A nanobody against an Alcaligenaceae HTH LytTR-type domain-containing protein

The starting design is a nanobody (VHH) that rests its CDR1, CDR2 and nearby framework against the helices and a loop of its target, an HTH LytTR-type domain-containing protein from Alcaligenaceae. Every structure and change in binding described here is a prediction rather than a measurement.

Target sequence: MARIIKRVMAVTVSGTGSPGVLVVGRDAAFCRRLSAQLRTLARRLPLHLLPPAVGADQARRADPAPGVALLDLGLPDAQGYALARAWERSGPRLVLLLPSLDSLPQAEQLRASDLLVPPIRIDRLEQALRQALGTGPSPDALMAHGRDGTVAVPVEEVLYLRADGKYVSLRTRQGEFLTDRALADLSRAFPERFIQAHRNALVARSAIAGARLVTPELTGGDADPYWELLLHGVPDRIAVARRRWPLVRRCLPQGRAAQSLSPEAI

Starting binder, numbered sequentially rather than by an antibody scheme: QVQLVETGGGLVQPGGSLRLSCTASGFSSSVKYLTWYRQAPGKQRELVAVIFVFDDSTNYTDSVRGRFTISRDNTKNMVYLQMNSLKPEDTAVYYCNVSGNTSWGQGTQVTVSS

Structure prediction before any mutation:
Amino acid sequence: MARIIKRVMAVTVSGTGSPGVLVVGRDAAFCRRLSAQLRTLARRLPLHLLPPAVGADQARRADPAPGVALLDLGLPDAQGYALARAWERSGPRLVLLLPSLDSLPQAEQLRASDLLVPPIRIDRLEQALRQALGTGPSPDALMAHGRDGTVAVPVEEVLYLRADGKYVSLRTRQGEFLTDRALADLSRAFPERFIQAHRNALVARSAIAGARLVTPELTGGDADPYWELLLHGVPDRIAVARRRWPLVRRCLPQGRAAQSLSPEAI
Amino acid sequence: QVQLVETGGGLVQPGGSLRLSCTASGFSSSVKYLTWYRQAPGKQRELVAVIFVFDDSTNYTDSVRGRFTISRDNTKNMVYLQMNSLKPEDTAVYYCNVSGNTSWGQGTQVTVSS
């Protein structure tokens, strides 16, 4: 079953570059106790503490969106697990707060920066926050459909996106995934990462290994040559629209000829 | 690639003791904790004990607390489970694992029987 997240890119970072830290707790008392520990740690860590959320509904409505969340898995009706899964691909970096050790096997199936088992010691909390802060917020991930269900794909791993009928496919070294995000939205969200090679294709600038001129032999000389992009790490080729070529050629690695006859690399 | 080899199982009478060993190789410095699980016939695999790499703190399920002790040897990539005061309900195949790893070793059989 696929979950679709309409808003992938909104993450609030303070004016000093510190991400917002959200506490999501089962009740106000829990949130107060954890916030007190965070205020102590703020003397040693660049923490921008957001107003805490009591329960999943408040957490989903948090504004500004957090870069890091301390998520109580002990929320009623398994709402902590549901929220963690909704956030795996396009939410904050997670530190999971387990209600007991018995929750560890289920919590381990979630994507998180760290897990904390009660009693929550302040030195363990500090370690978890340093790890979550060191990897940065997760605004640079796209929710997509993979072979094994819904995944968050780090944008930096995306080699290209291609519109194909109703869906946009995204290609990584590990495989191909589907997203319901429109190419136009993705181009606006990541203008420094992608360049449009064709009306239906965005290519990561960093993925371009070279280009080659293709001359169709089957068309008896009436078909025009076209440029194809060679990509790092995959055999896939991306045709470049004629009017886009002057812009796309500027993204080629220095020292590569505009026409390349190099063997295809995987 | 993480490889896990469990040893030390056997047949023991109620009240007896066993020490399980696990060699865990191929894991990265990003491992945060090591675990012991067990799976009794016809039951799901269940967590028994955890040791956290940060400070070697430990935690246990209630059914084994006070009887079992998880420990590790940082220099040999070994994790251990000392099992004392064994009961028939401790009979299971015992497995170790490391955080973030989804594959399992063959396990080691512990049988507590008169």
């Amino acid at each position: 079953m696929a979950r679709i997240i309409k808003r992938v890119m909104a993450v609030t970072v303070s004016g000093t570059g510190s991400p917002g830290v959200l506490v999501v707790g089962r009740d106000a008392a829990f949130c107060r106790r954890l916030s007190a520990q965070l205020r102590t740690l703020a003397r040693r860590l660049p923490l921008h503490l957001l107003p805490p959320a009591v329960g999943a509904d408040q957490a989903r409505r948090a504004d500004p969106a957090p870069g890091v969340a301390l998520l109580d898995l002990g929320l009623p009706d398994a709402q902590g697990y549901a929220l963690a899964r909704a956030w795996e691909r396009s939410g904050p970096r997670l530190v999971l707060l387990l209600p007991s050790l018995d929750s560890l096997p289920q919590a381990e199936q979630l994507r998180a920066s760290d897990l904390l088992v009660p009693p929550i010691r302040i030195d363990r909390l500090e370690q978890a926050l340093r790890q979550a802060l060191g990897t940065g917020p997760s605004p640079d991930a796209l929710m997509a459909h993979g072979r094994d269900g819904t995944v968050a794909v780090p944008v930096e791993e995306v080699l290209y996106l291609r519109a194909d009928g109703k869906y946009v496919s995204l290609r990584t070294r590990q495989g191909e995934f589907l997203t319901d995000r429109a190419l136009a939205d993705l181009s606006r969200a990541f203008p420094e990462r992608f360049i449009q090679a064709h009306r239906n294709a965005l290519v990561a600038r960093s993925a371009i290994a070279g280009a080659r001129l293709v001359t169709p032999e089957l068309t008896g000389g009436d078909a025009d040559p076209y440029w194809e992009l060679l990509l790092h790490g995959v055999p896939d080729r991306i045709a470049v629209a004629r009017r886009r070529w002057p812009l796309v050629r500027r993204c080629l690695p220095q020292g590569r000829a505009a026409q390349s006859l190099s063997p295809e690399a995987i | 690639q993480v490889q896990l080899v469990e040893t030390g199982g056997g047949l023991v009478q109620p009240g007896g003791s066993l020490r399980l060993s696990c060699t865990a190789s191929g894991f990265s410095s990003s491992v945060k904790y090591l675990t012991w699980y067990r799976q009794a016939p016809g039951k799901q695999r269940e967590l028994v004990a955890v040791i956290f790499v940060f400070d070697d703190s430990t935690n246990y399920t209630d059914s084994v607390r006070g009887r079992f002790t998880i420990s590790r040897d940082n220099t040999k990539n070994m994790v251990y489970l000392q099992m004392n005061s064994l009961k028939p309900e401790d009979t299971a195949v015992y497995y170790c694992n490391v955080s973030g790893n989804t594959s399992w070793g063959q396990g080691t059989q512990v049988t507590v029987s008169s």

The binder's Tyr33, Tyr37, Leu47 and Val50 cover a hydrophobic patch formed by target Leu101, Leu104 and Pro105, and Tyr33 also hydrogen-bonds to target Glu108. In CDR2, Phe52 lies against target Val117, Phe54 meets target Gln127, and Asp55 forms a salt bridge with target Arg121, near the target's like-charged Asp123.

What happens when the binder takes K32H in CDR1 and F54W in CDR2?

Result: The variant is predicted to bind much more weakly than the starting design, which remains the incumbent, or best so far. Originally Lys32 grazes target Ser113 and Phe54 rests on target Gln127. The variant has no reliable pose, so contacts cannot show which mutation is responsible.

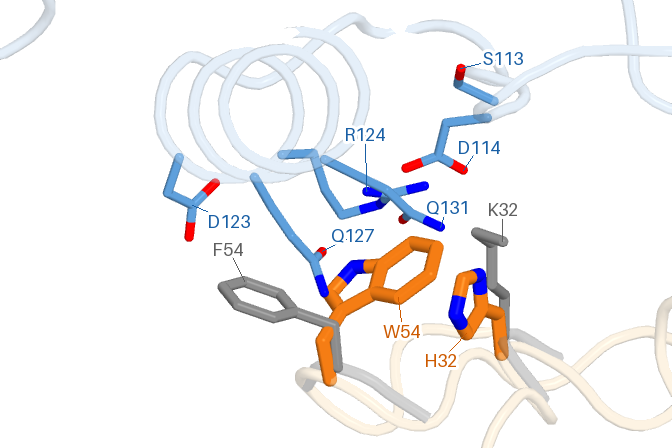
K32H and F54W overlaid on the starting pose near target Ser113 and Gln127, with old side chains gray, new ones orange and target residues blue. Throughout, dashed lines are the polar contacts of just the one model drawn; the text follows the consensus of the predictions, so the two can differ.

How do F52R and D55N, both in CDR2, affect binding?

Result: Predicted binding is weaker. The mutations put a positive charge where a ring meets target Val117 and neutralize the partner of target Arg121. Either could hurt, though the new contacts are uncertain.

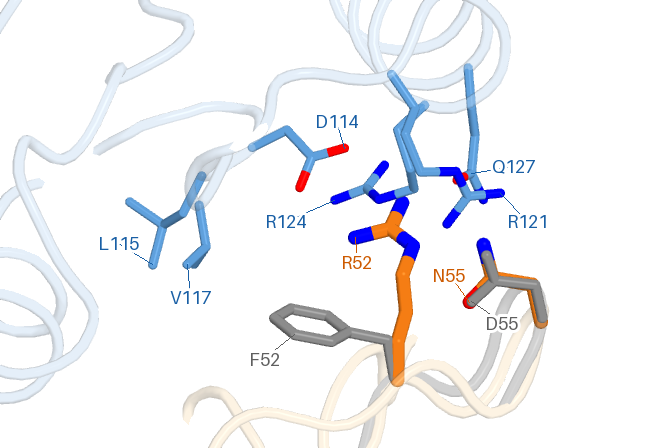
F52R and D55N on the starting pose, near target Val117, Arg121 and Arg124.

What about Y33F in CDR1 with V50D and D55T in CDR2?

Result: This combination is predicted to bind far more weakly. It removes the hydroxyl that bonds to target Glu108, brings an acid to target Leu101 and Leu104, and gives up the charge facing target Arg121. Burying a charge among leucines is usually costly, but with three mutations and no dependable pose, the cause stays open.

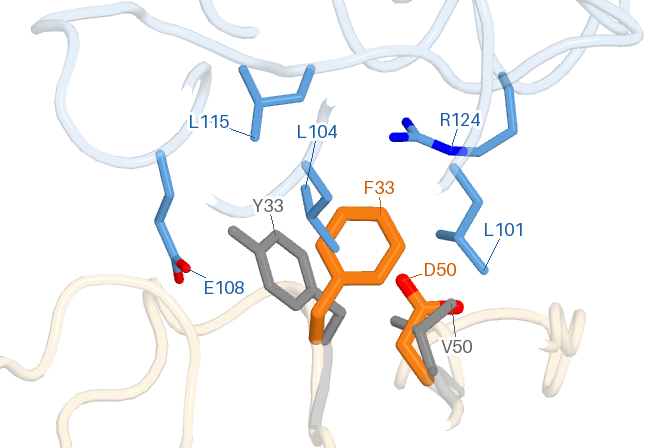
Y33F and V50D on the starting pose, beside target Leu101, Leu104 and Glu108.

What does S57K in CDR2 do alone?

Result: It weakens predicted binding. Ser57 only brushes target Arg121, and the variant cannot be placed confidently. Repulsion between lysine and that arginine is a plausible reason.

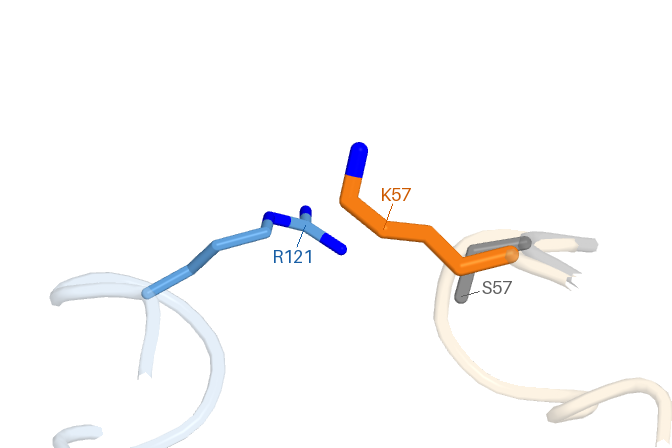
S57K on the starting pose, next to target Arg121.

How does T35M in CDR1 fare?

Result: The binder is expected to hold more weakly. Thr35 lies just within reach of target Leu104. The longer methionine may not fit there, although no trustworthy pose confirms this.

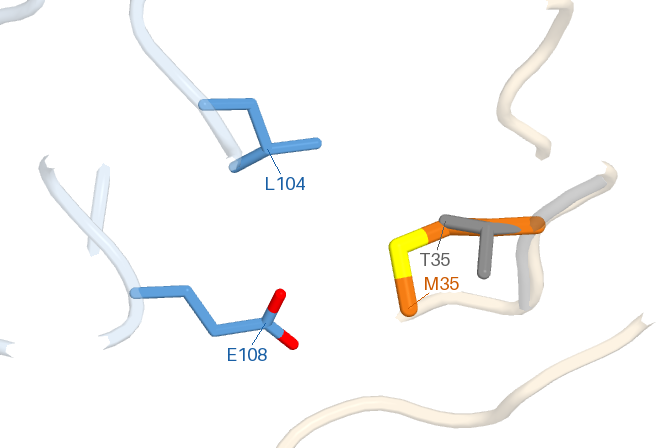
T35M on the starting pose, with target Leu104 and Glu108.

What follows from D55S in CDR2 plus V98G and S99P in CDR3?

Result: Weaker binding is predicted, with no settled pose. Serine cannot keep the salt bridge to target Arg121. Val98 has no steady target contact and Ser99 only skims target Glu108, but glycine and proline could reshape their loop.

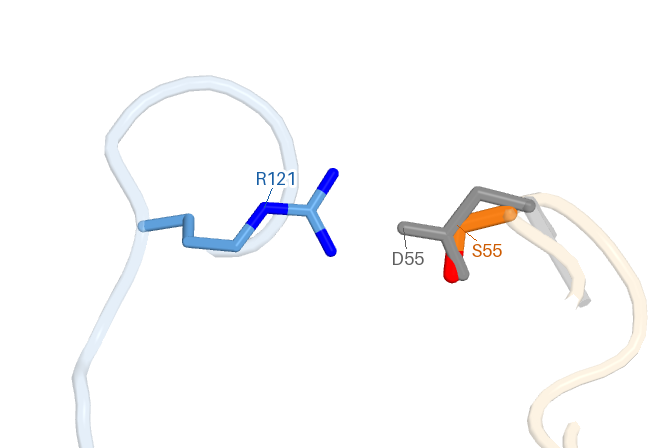
D55S on the starting pose, beside target Arg121.

How does the CDR2 pair F54W and D55N compare with the incumbent?

Result: It is predicted to bind more weakly. The ring at target Gln127 grows and the charge facing target Arg121 disappears, leaving the placement uncertain. Every replacement of binder Asp55 so far accompanies a loss, which suggests that its charge matters without isolating it.

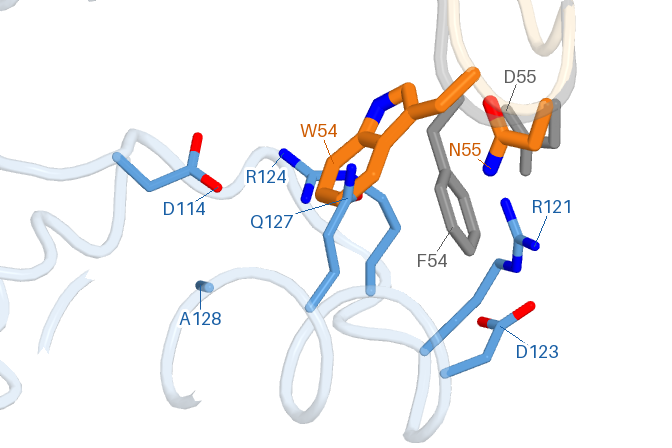
F54W and D55N on the starting pose, near target Arg121, Asp123 and Gln127.

What comes of F52I in CDR2 with S99D in CDR3?

Result: This variant is predicted to bind more tightly and becomes the incumbent. The pose shifts, and Ile52 only grazes target Val117 and Arg124, whereas phenylalanine lies against the valine. Binder Asp99, like the serine before it, scarcely reaches target Glu108. These light contacts do not explain the gain.

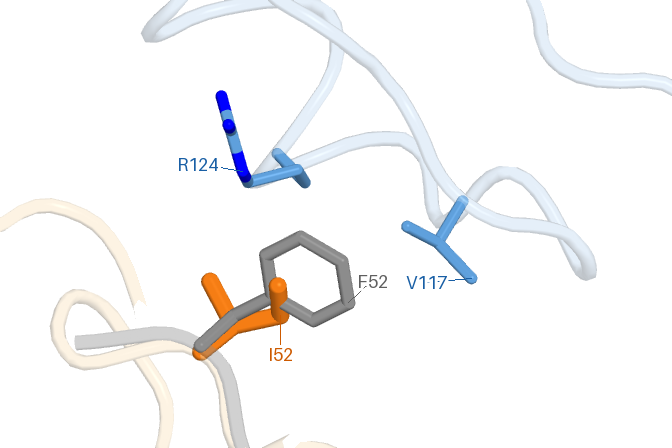
F52I near target Val117 and Arg124, with the old binder overlaid on the new pose.

What is the effect of adding G100K in CDR3?

Result: Predicted binding tightens, and the mutation is carried forward. Gly100 hardly meets target Glu108, while Lys100 makes a backbone hydrogen bond to it in a shifted pose. The benefit may therefore come from how the loop sits rather than from the positive charge.

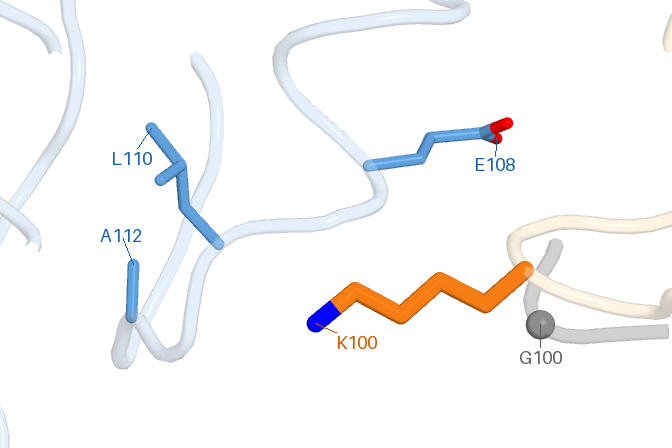
G100K with target Glu108, Leu110 and Ala112.

Do S28N and S29F in CDR1 alter binding?

Result: Predicted binding is essentially unchanged, so the incumbent stays. Neither serine contacts the target steadily, nor does Asn28. Phe29 reaches target Glu157, Gln174 and Phe177, outside the main site, but the extra contact brings no evident gain.

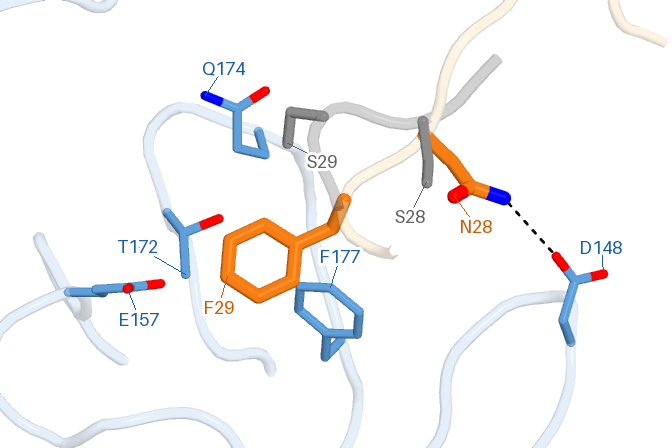
S28N and S29F with target Glu157, Gln174 and Phe177, the old binder overlaid on the new pose.

What happens with F54W in CDR2 and K100A in CDR3?

Result: The pair is predicted to bind much more weakly. In the incumbent, Phe54 lies across target Asp123, Arg124 and Gln127, and Lys100 makes its backbone bond to target Glu108. The variant lacks a reliable pose, leaving the loss unexplained.

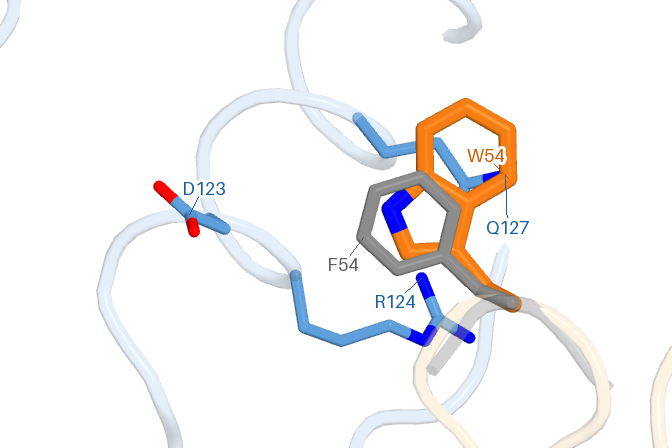
F54W on the incumbent's pose, against target Asp123, Arg124 and Gln127.

How does the binder respond to S29F, F54W and N59Y together?

Result: Predicted binding weakens sharply. Besides enlarging residues 29 and 54, this replaces CDR2's Asn59, which touches target Leu101 and hydrogen-bonds to the backbone of target Pro118. Three bulkier side chains may be hard to accommodate together, but no credible pose shows this.

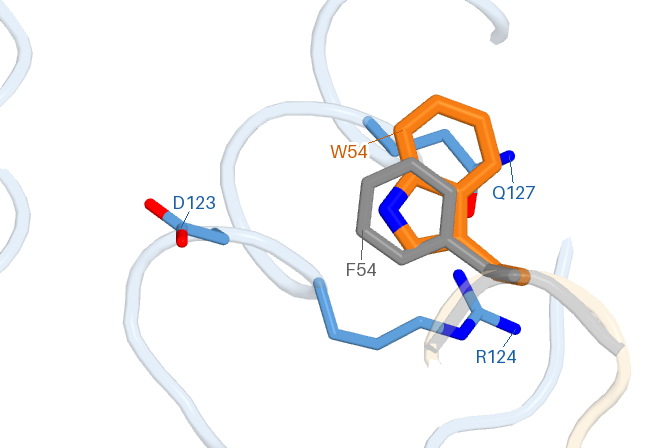
F54W overlaid on the incumbent's pose, near target Asp123, Arg124 and Gln127.

What do Y33R in CDR1 and D55N in CDR2 do?

Result: Far weaker binding is predicted. The incumbent's Tyr33 nestles against target Leu104, Glu108 and Leu115 and bonds to the glutamate, while Asp55 pairs with target Arg121. The new contacts are uncertain, but arginine probably suits the leucines poorly, and asparagine cannot form the salt bridge.

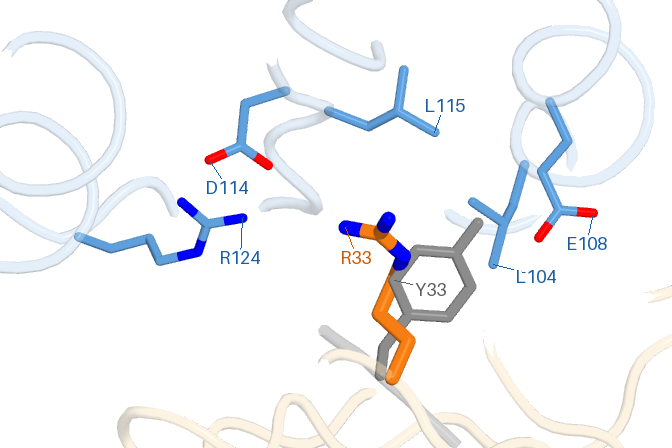
Y33R on the incumbent's pose, among target Leu104, Glu108 and Leu115.

What about S28N in CDR1 with I52D and F54W in CDR2?

Result: The variant is predicted to bind more tightly, and all three mutations enter the incumbent. Where Ile52 rests on target Val117, Asp52 forms salt bridges with target Arg121 and Arg124. Trp54 covers the same target residues as phenylalanine, and Asn28 makes no steady contact.

As the pose shifts, binder Tyr33 leaves target Glu108, meets target Val117 and hydrogen-bonds to the backbone of target Leu115. Binder Ser57 gains a hydrogen bond to target Arg121. An acid between two arginines is an attractive explanation, especially as the earlier F54W variants lose, but no mutation is tested alone.

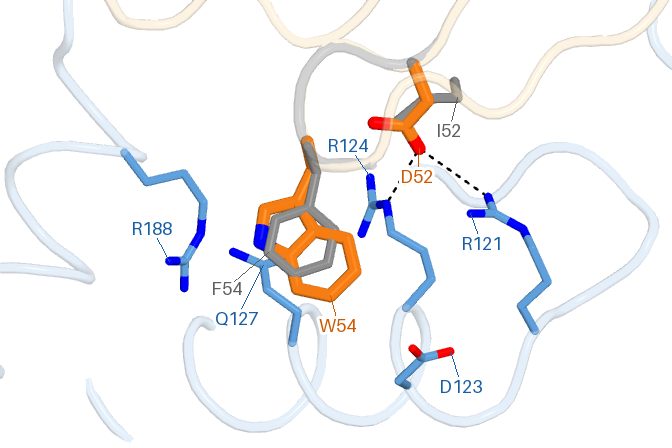
I52D and F54W near target Arg121, Arg124 and Gln127, with the old binder overlaid on the new pose.

How do N59Y in CDR2 and K100A in CDR3 fare on this incumbent?

Result: Tighter binding is predicted, and both are kept. Tyr59 retains asparagine's contacts with target Leu101 and Val117 but loses the bond to target Pro118. Ala100 sits against target Glu108 and Gln109, whereas Lys100 by now only brushes the glutamate.

The pose moves again, costing binder Lys32 its hydrogen bond to the backbone of target Ser113 and its salt bridge with target Asp114, and binder Ser57 its packing against target Arg121. A closer fit elsewhere may outweigh these losses. Both mutations appear earlier in losing variants, so their value may depend on their partners.

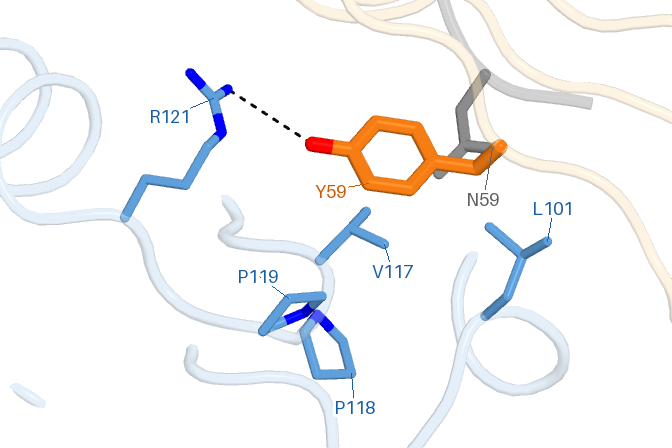
N59Y beside target Leu101, Val117 and Pro118.

What follows from Y33F in CDR1 and D52W in CDR2?

Result: The design is expected to bind much more weakly and has no dependable pose. Phenylalanine lacks the hydroxyl for bonding to target Leu115, and tryptophan cannot form salt bridges with target Arg121 and Arg124. Either loss could contribute.

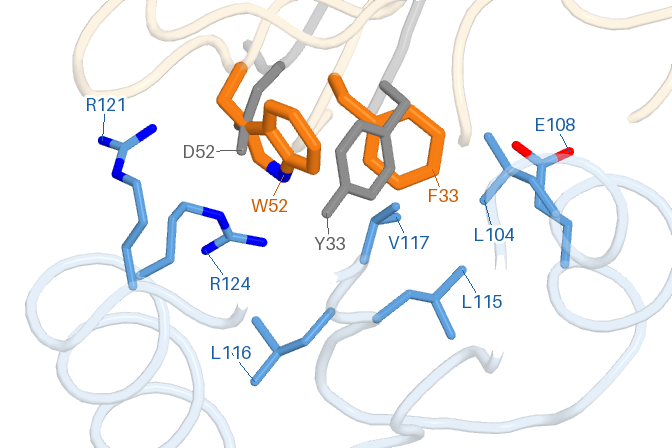
Y33F and D52W with target Leu115, Arg121 and Arg124.

What does Y33M in CDR1 do by itself?

Result: Predicted binding is far weaker. Met33 keeps contact with target Leu104 but loses tyrosine's contacts with target Leu115 and Val117, including the backbone hydrogen bond. A flexible hydrophobic chain apparently cannot replace the ring and its hydroxyl.

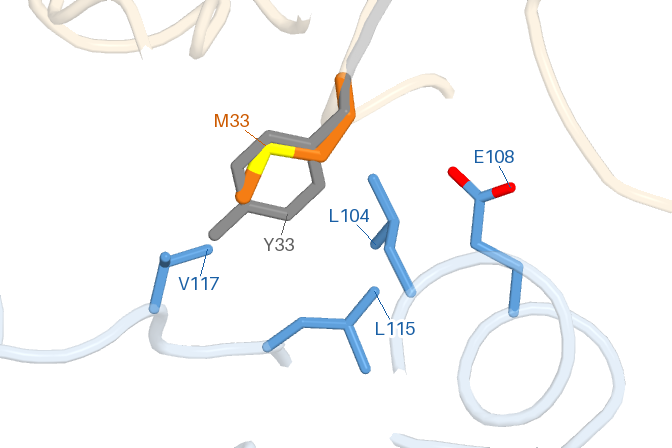
Y33M near target Leu104, Leu115 and Val117, with the old binder overlaid on the new pose.

The best design overall carries S28N, F52D, F54W, N59Y, S99D and G100A relative to the start. It is predicted to bind far more tightly than the starting design, with a confidently modelled interface.

Final sequence: QVQLVETGGGLVQPGGSLRLSCTASGFNSSVKYLTWYRQAPGKQRELVAVIDVWDDSTYYTDSVRGRFTISRDNTKNMVYLQMNSLKPEDTAVYYCNVDANTSWGQGTQVTVSS

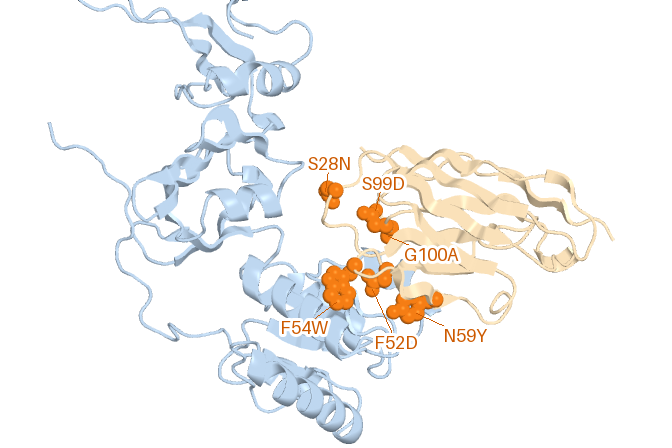
The whole final complex, with the target pale blue, the binder pale orange and side chains that differ from the start as orange spheres.

The predictions favor a binder that covers the target's hydrophobic patch and offers acids to the neighboring arginines. Binder Tyr33 has the most direct support, lying against target Leu104, Leu115 and Val117 while bonding to the backbone. The binder's Tyr37, Leu47, Val50 and Tyr59 extend that aromatic and aliphatic cover across target Leu101 and Pro105. At target Arg121 and Arg124, the favored arrangement has binder Asp52 bridging both, with Asp55 and a small, polar Ser57 engaging the first. Alongside these, binder Trp54 fits against target Asp123, Arg124 and Gln127, and a compact Ala100 against target Glu108 and Gln109, though neither is shown to help alone.

The predictions disfavor replacing binder Tyr33, or placing lysine at 57 or methionine at 35. Less directly, through combined mutations, they also argue against putting an acid at 50 or removing the acids at 52 and 55.